# Tuning a minibinder against an Asp23/Gls24 family protein

The target is an Asp23/Gls24 family envelope stress response protein from Pseudonocardia, or possibly one domain of it: MTEVRYHVGERLLARLAARHARQVPGVAGLHPAGATARVEGGSAEVALAIVTRLGYNCRDVAVAVQRAVGGALTRYTGLDVRVRVTITDVLLD

The starting design is a minibinder of 70 residues: SEEMTPEEIRKFFRNLLNVVKKIKAMKASKEEKEKILLKFLDQLDQPGFVDKKKLEKMKKKLEEEFEKNQ

Computed backbone of the complex, before any changes:
């Protein structure tokens, strides 16, 4: 029960993170399996592997994703959420 | 922290190399590919994630990859 609930919580958190990341201007999508979350005590670490659109400043997009996802997930969970963003690809068209 | 570890920088560069390879493989004229490459390199120009000198070295290596076998 506890182990199963823990995994469901992390998968849900990752899906929420991915949803919010896709809403950020300049994000074209995510790398396959590109959203993961680990919950440890009162904190969560979220890793996002994103695909950006050509012509968007990579740092600006990454920071915007960190801010949008971190804010949303912190509000939903009350946890200390840390978001790490990796740009894995740039969509050329 | 906003700084990338050496491992994160290496992974970032590998991903950037893959983007350059995609540009090379586009069905487009060399002139069109060059314009896309320049736009891609220009969007990397920002402080914060990678030291400016290291970023310039990366961009030079990316340009070299673009010119390779073309």
């Amino acid at each position: 029960m506890t182990e199963v609930r823990y995994h469901v919580g992390e998968r849900l958190l990752a899906r929420l993170a991915a949803r919010h990341a896709r809403q950020v201007p300049g994000v074209a999508g995510l790398h396959p399996a590109g959203a993961t979350a680990r919950v440890e005590g009162g904190s969560a670490e979220v890793a996002l592997a994103i695909v950006t659109r050509l012509g968007y400043n990579c740092r600006d997009v990454a920071v915007a994703v960190q801010r949008a996802v971190g804010g949303a997930l912190t509000r939903y969970t009350g946890l200390d959420v840390r978001v790490r963003v990796t740009i894995t690809d740039v969509l050329l068209d | 922290s906003e700084e990338m570890t050496p491992e994160e920088i290496r992974k970032f560069f590998r991903n950037l190399l893959n983007v350059v390879k995609k540009i090379k493989a586009m069905k487009a004229s060399k002139e069109e590919k060059e314009k896309i490459l320049l736009k891609f390199l220009d969007q990397l120009d920002q402080p914060g994630f990678v030291d400016k000198k290291k970023l310039e070295k990366m961009k030079k290596k990316l340009e070299e990859e673009f010119e390779k076998n073309q």

The site combines two stretches of the target. One runs through a loop at L54 to N57 into a helix carrying C58, R59 and A62. The other, largely strand, leads through I87, T88, D89 and V90 to L92. At the start, the binder's first helix lies against T88 to L92, while its second helix and the following loop mainly face L54 to A62.

All structures and effects on binding described here come from computation, not from measurement. Each round alters the parent sequence, the best design so far, and is compared with it.

## Round 1: K22L

Computed binding goes down sharply with K22L, in the binder's first helix. The lysine forms a salt bridge with target D89, hydrogen bonds to the V90 backbone and rests against L92. Leucine can make neither polar interaction, which may be why the variant cannot be placed reliably on the target.

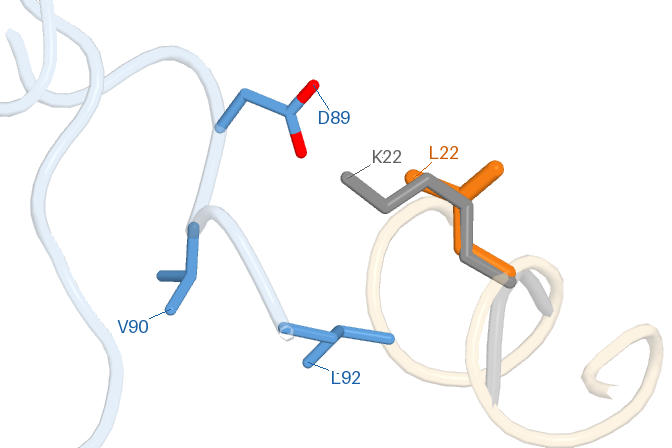
K22L is overlaid on the parent's pose near target D89, V90 and L92, with the old side chain gray, the new one orange and target residues blue. These views use one predicted model apiece and draw its polar contacts as dashes; only those that persist from model to model count as bonds in the text.

## Round 2: L16M

L16M, also in the first helix, increases predicted affinity greatly. Leucine has no consistent contact with the target, whereas methionine settles against target I87. Its longer, flexible side chain probably reaches a hydrophobic surface that leucine misses. M16 joins the parent sequence.

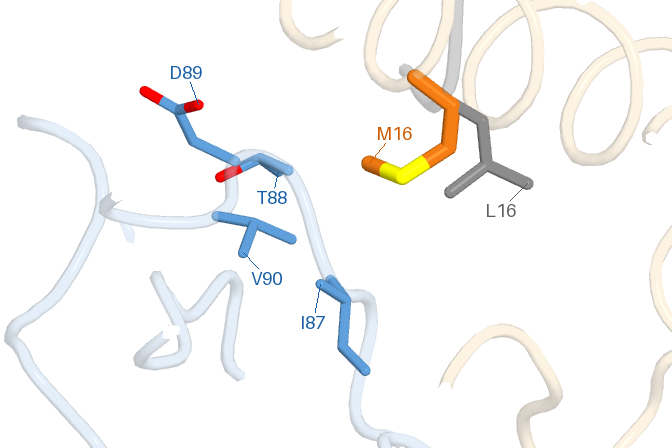
L16M is shown beside target I87, T88, D89 and V90.

## Round 3: Q46K

In the loop after the binder's second helix, Q46K is computed to be unfavorable. In the current parent, glutamine hydrogen bonds to the backbone of target V85 and I87. Lysine keeps the V85 bond but only leans on I87, perhaps because an amine cannot both donate and accept as the amide does.

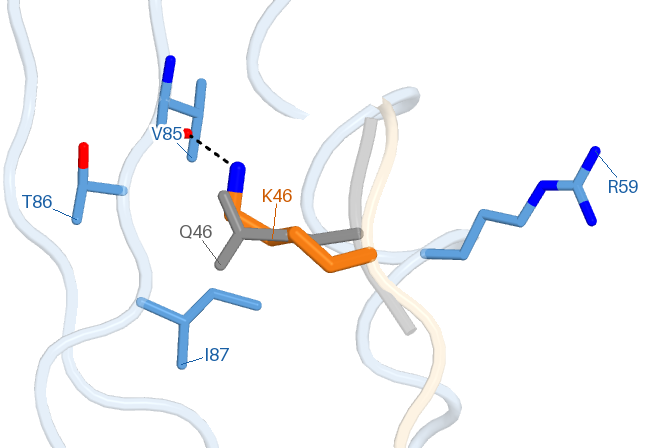
Q46K appears with target R59, V85, T86 and I87.

## Round 4: S1H and E8L

Pairing S1H at the binder's N terminus with E8L in the first helix decreases predicted affinity. Histidine grazes target Q66 just as serine does, while leucine loses glutamate's faint contact with target R84. Lost charge attraction could contribute, but the two substitutions cannot be separated.

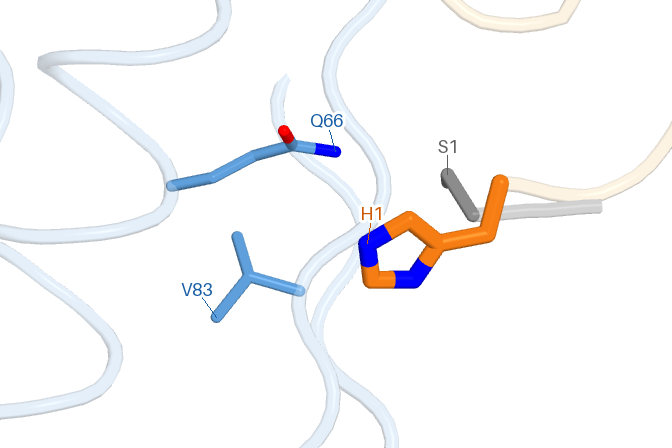
S1H is drawn with target Q66 and V83.

## Round 5: M16V

M16V is predicted to be severely damaging. Methionine lies against target I87, but with valine the binder finds no dependable binding arrangement. A short, branched side chain presumably cannot span the gap.

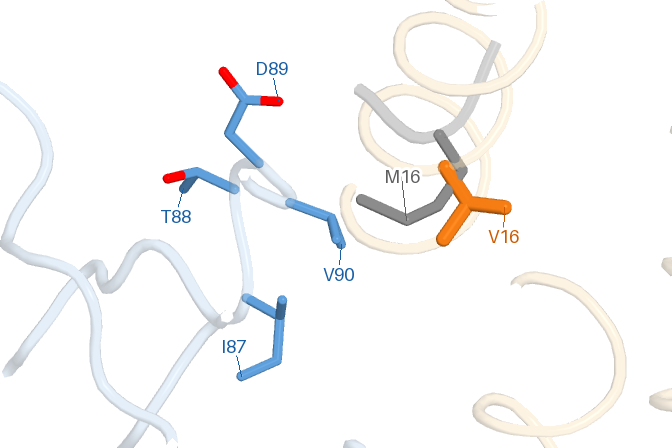
M16V is shown near target I87 through V90.

## Round 6: P47M

With P47M in the binder's loop, computed binding goes down steeply. Proline sits against target A62, whereas methionine meets target C58, as does binder Q43 in an added contact. These gains may count for less than the loop shape that proline's ring imposes.

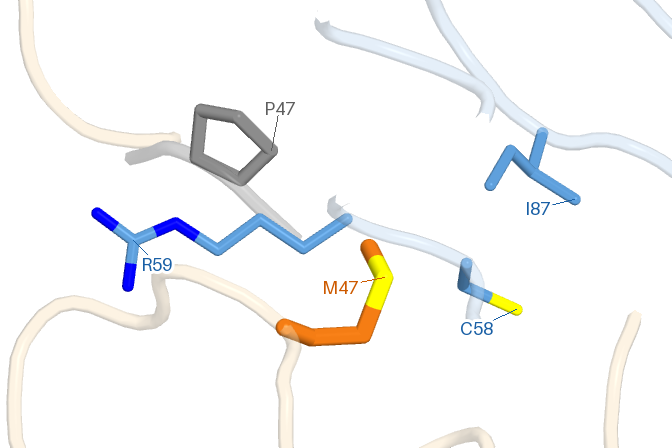
P47M appears with target C58, R59 and I87, with the old binder overlaid on the new pose.

## Round 7: F40M and P47Y

F40M in the second helix, together with P47Y, is computed to be highly unfavorable. Position 40 trades its hydrophobic contact with target V90 for a glancing one with L54. Tyrosine gives up proline's contact with target A62 for C58, R59 and I87, including a hydrogen bond to the I87 backbone. Binder K22 also loses its bond to target V90. Either substitution could be responsible, although the result fits a preference for proline at 47.

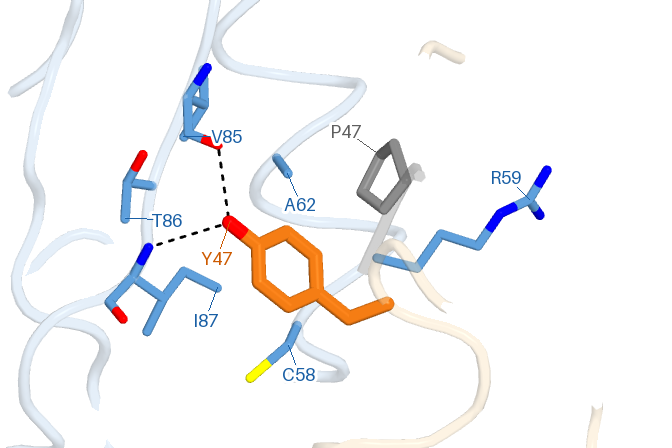
P47Y is drawn near target C58, R59, A62 and I87, with the old binder overlaid on the new pose.

## Round 8: Q46Y

Predicted affinity decreases with Q46Y. Glutamine's hydrogen bonds to target V85 and I87 disappear, and tyrosine only skims R59. The bulky ring seems a poor match for the exposed strand backbone.

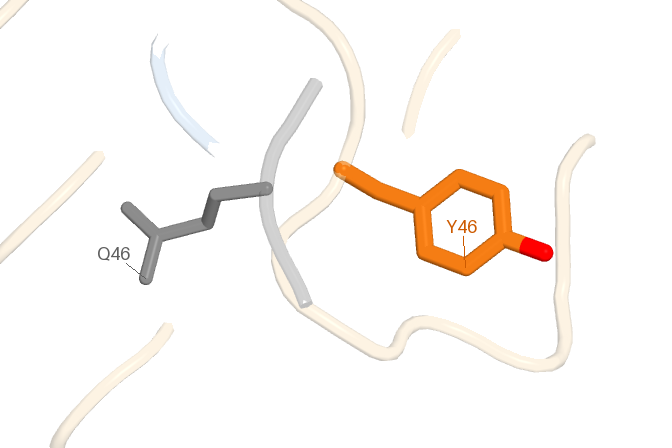
Q46Y is shown with the old binder overlaid on the new pose and no target residue near enough to draw.

## Round 9: Q46I

Q46I is predicted to be tolerated, with essentially no change, and the parent sequence keeps glutamine. Isoleucine loses both hydrogen bonds and lightly brushes target C58, R59 and I87, while binder P47 gains contact with R59. Those bonds are therefore not indispensable in the model, and the new contacts may offset their loss.

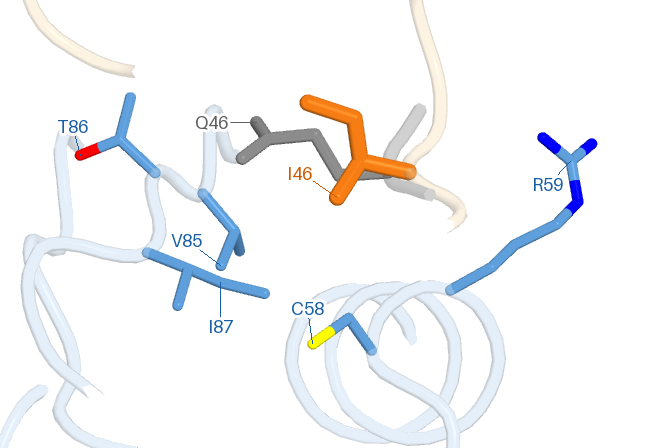
Q46I appears among target C58, R59, V85, T86 and I87.

## Round 10: I23L and I36K

Computed binding holds about steady with I23L in the first helix and I36K in the second, and neither is kept. Leucine preserves the contact with target L92. Lysine sits more firmly against target L54 than isoleucine does and hydrogen bonds to the L92 backbone. Binder V19 and M26 also reach L92, but K22 loses its bond to target V90, so gains and losses may cancel.

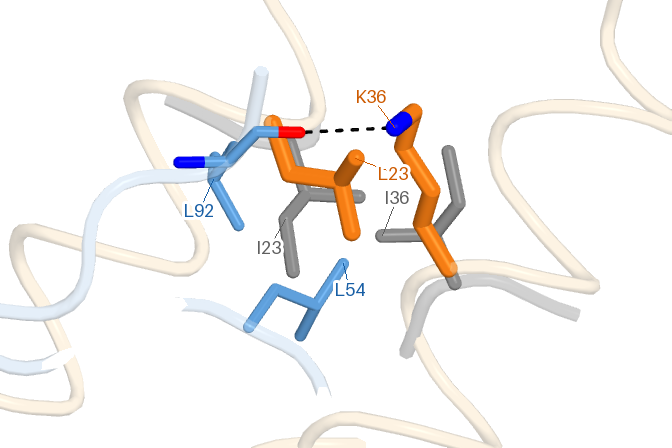
I23L and I36K are shown with target L54 and L92.

## Round 11: M16A

M16A brings a large decrease in predicted affinity. Alanine loses the contact with target I87 and makes no stable replacement. Leucine, valine and alanine all fare much worse than methionine, suggesting that reach matters here.

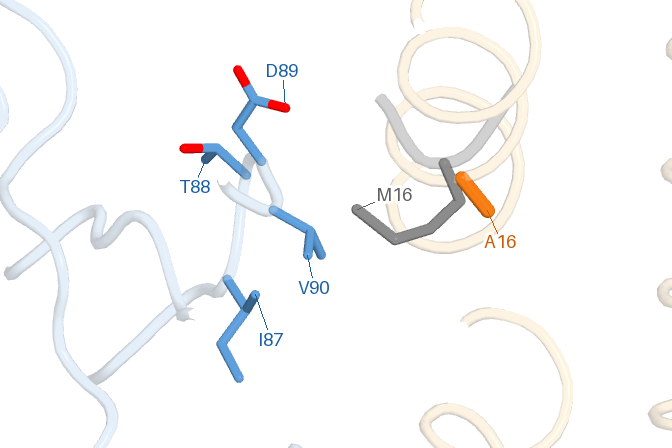
M16A is drawn beside target I87 through V90.

## Round 12: S1A and E8D

The combination of S1A and E8D is computed to be unfavorable. The marginal contacts of S1 with target Q66 and of E8 with target R84 both vanish. Aspartate keeps the negative charge, so length might matter at position 8, but neither substitution is tested alone.

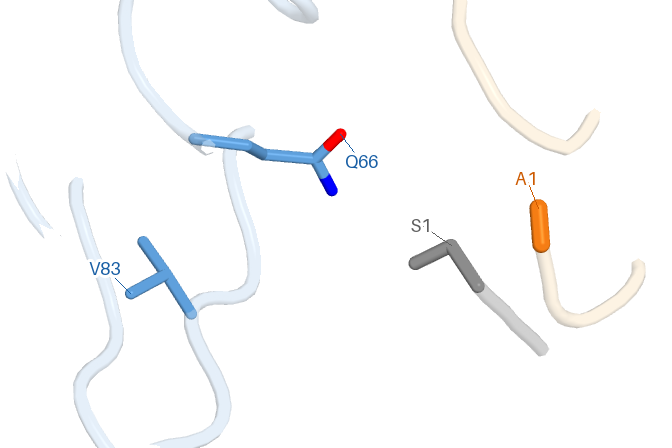
S1A appears near target Q66 and V83.

## Round 13: K57E

K57E, in the binder's third helix, makes computed binding go down. Neither side chain has a lasting contact with the target, so the contacts do not explain the cost of this charge reversal.

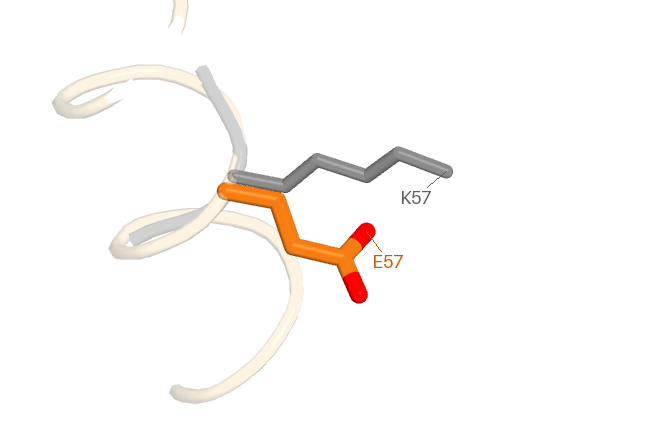
Binder K57E is shown with no target residue close enough to draw.

## Round 14: E2D and K39W

Together, E2D near the N terminus and K39W in the second helix are predicted to be very damaging. Aspartate loses a slight contact with target R82. Tryptophan retains lysine's contact with target L54 and adds G55. These modest changes neither account for so large a drop nor reveal which substitution causes it.

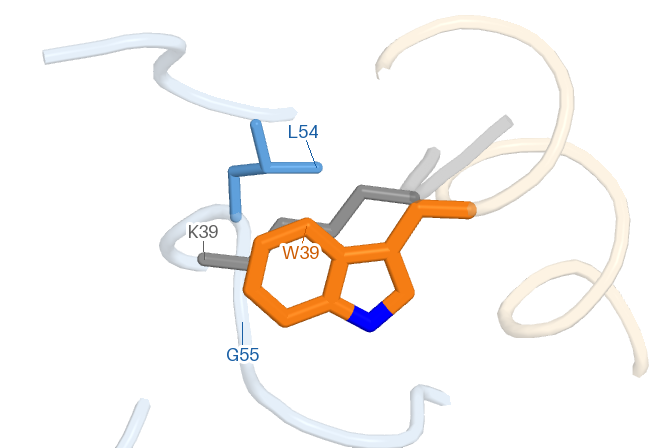
K39W is drawn with target L54 and G55.

## Round 15: D42Q

Predicted affinity decreases sharply with D42Q in the second helix. Neither residue engages the target consistently, leaving the result unexplained by contacts. Aspartate might help shape the binder near the end of this helix.

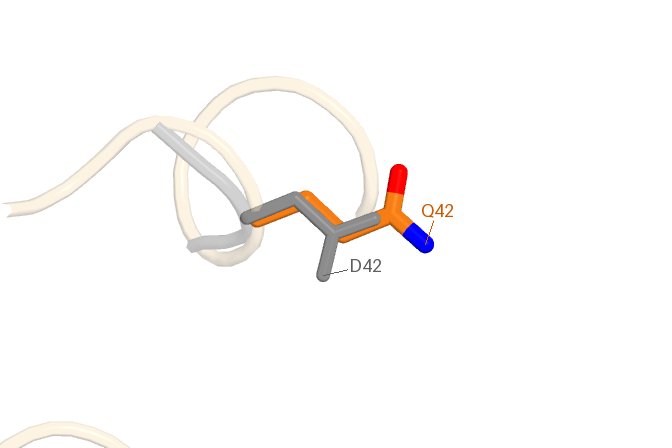
D42Q is shown without target residues, as none lies close enough.

## Round 16: Q43N

Q43N, in the second helix, is predicted to be advantageous. Glutamine lies against target L54 and Y56 and hydrogen bonds to the G55 and Y56 backbone. Asparagine instead nestles along G55, Y56 and N57 and bonds to the N57 backbone, preserving the main-chain hydrogen bond with C58. Elsewhere, binder M16 gains contact with target T88, and K22 loses its bond to target V90. The shorter amide appears to fit this target loop better, and N43 enters the parent sequence.

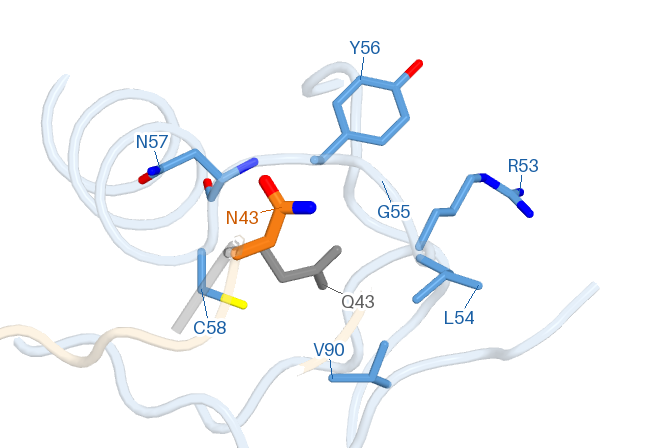
Q43N appears alongside target R53 through C58 and V90.

## Round 17: K22P

K22P is computed to be strongly unfavorable. The parent's lysine pairs with target D89, whereas the variant has no trustworthy placement. Proline removes the positive charge, as leucine does, and probably distorts the helix too.

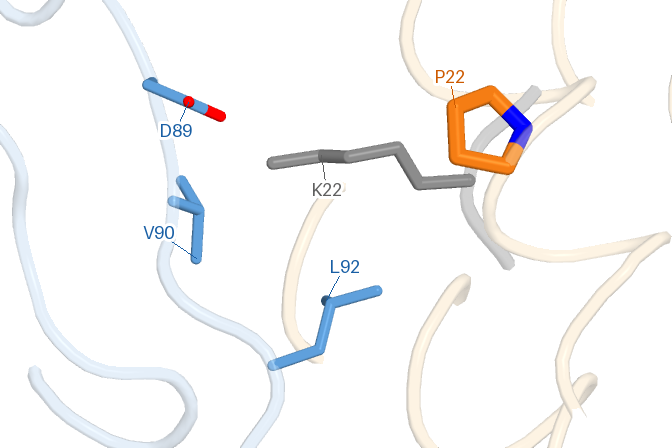
K22P is overlaid on the parent's pose near target D89, V90 and L92.

## Round 18: F12E and N43S

Computed binding goes down when F12E, in the first helix, accompanies N43S. Position 12 loses its light touch on target I87. Serine keeps the main-chain bond to target C58 but none of asparagine's contacts with G55 to N57.

The changes spread: binder M16, K39 and D45 lose their packing with target T88, G55 and R59, respectively. Binder K22 regains target V90 and L92, and the D45 backbone bonds to target N57. A looser fit at the target loop is a plausible cause, though F12E may also contribute.

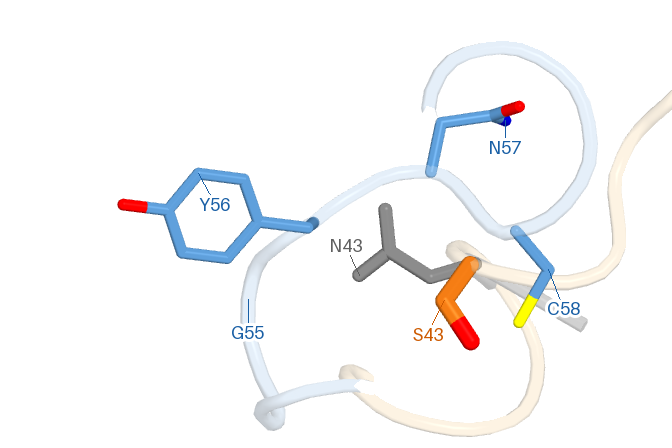
N43S is shown with target G55, Y56, N57 and C58.

## Round 19: F49L and V50D

With F49L and V50D, both in the loop after the second helix, predicted affinity increases. Leucine, like phenylalanine, only grazes target R59. Aspartate forms a salt bridge with that arginine where valine has no stable contact, and binder K22 recovers its bond to the target V90 backbone. The new charge pair is a plausible contributor, but neither substitution is isolated. Both are carried forward.

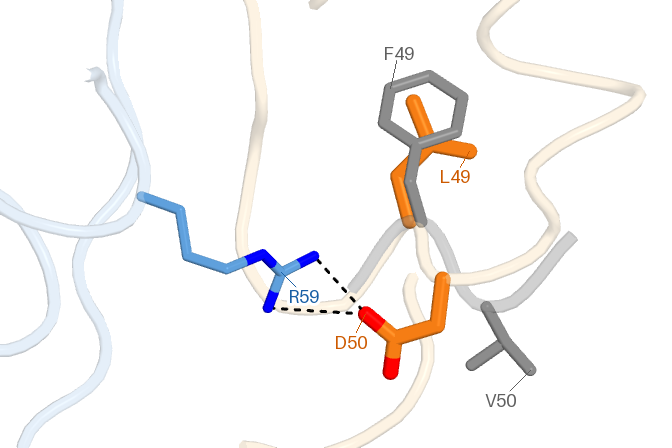
F49L and V50D are drawn with target R59.

## What this target wants from a binder

The best design carries L16M, Q43N, F49L and V50D, and its predicted affinity is far above that of the start: SEEMTPEEIRKFFRNMLNVVKKIKAMKASKEEKEKILLKFLDNLDQPGLDDKKKLEKMKKKLEEEFEKNQ

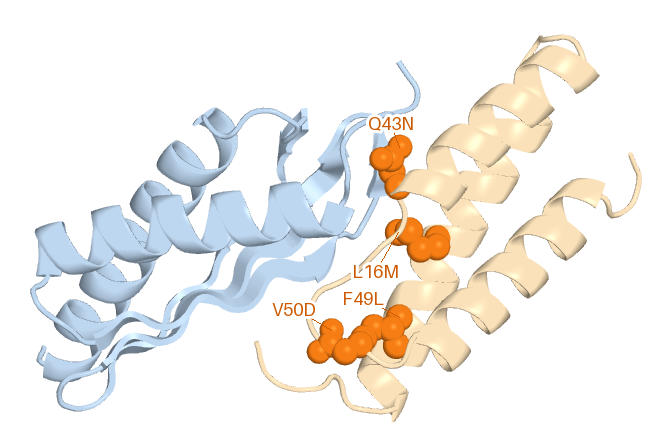
The whole final complex shows the target in pale blue and the binder in pale orange, with side chains that differ from the start as orange spheres.

Along the target's I87 to L92 stretch, the predictions favor a long, flexible hydrophobic side chain at binder position 16, where methionine reaches target I87 and T88, and a lysine at 22 to pair with target D89. Binder V19, I23 and F40 add nonpolar cover for target V90 and L92.

Across the rest of the site, they favor a short amide at binder position 43 against the target's G55 to N57 loop, proline at 47 against target A62, and glutamine at 46, where isoleucine is also tolerated. Acidic side chains complement the target's arginines in the final model: binder D45 and D50 pair with R59, E2 with R82, and E8 with R84.

The predictions argue against shortening binder M16, removing the charge at K22, replacing P47 with a large side chain, or putting lysine or tyrosine at 46. They also favor keeping binder D42 and K57, since even a residue without a steady target contact can be costly to change.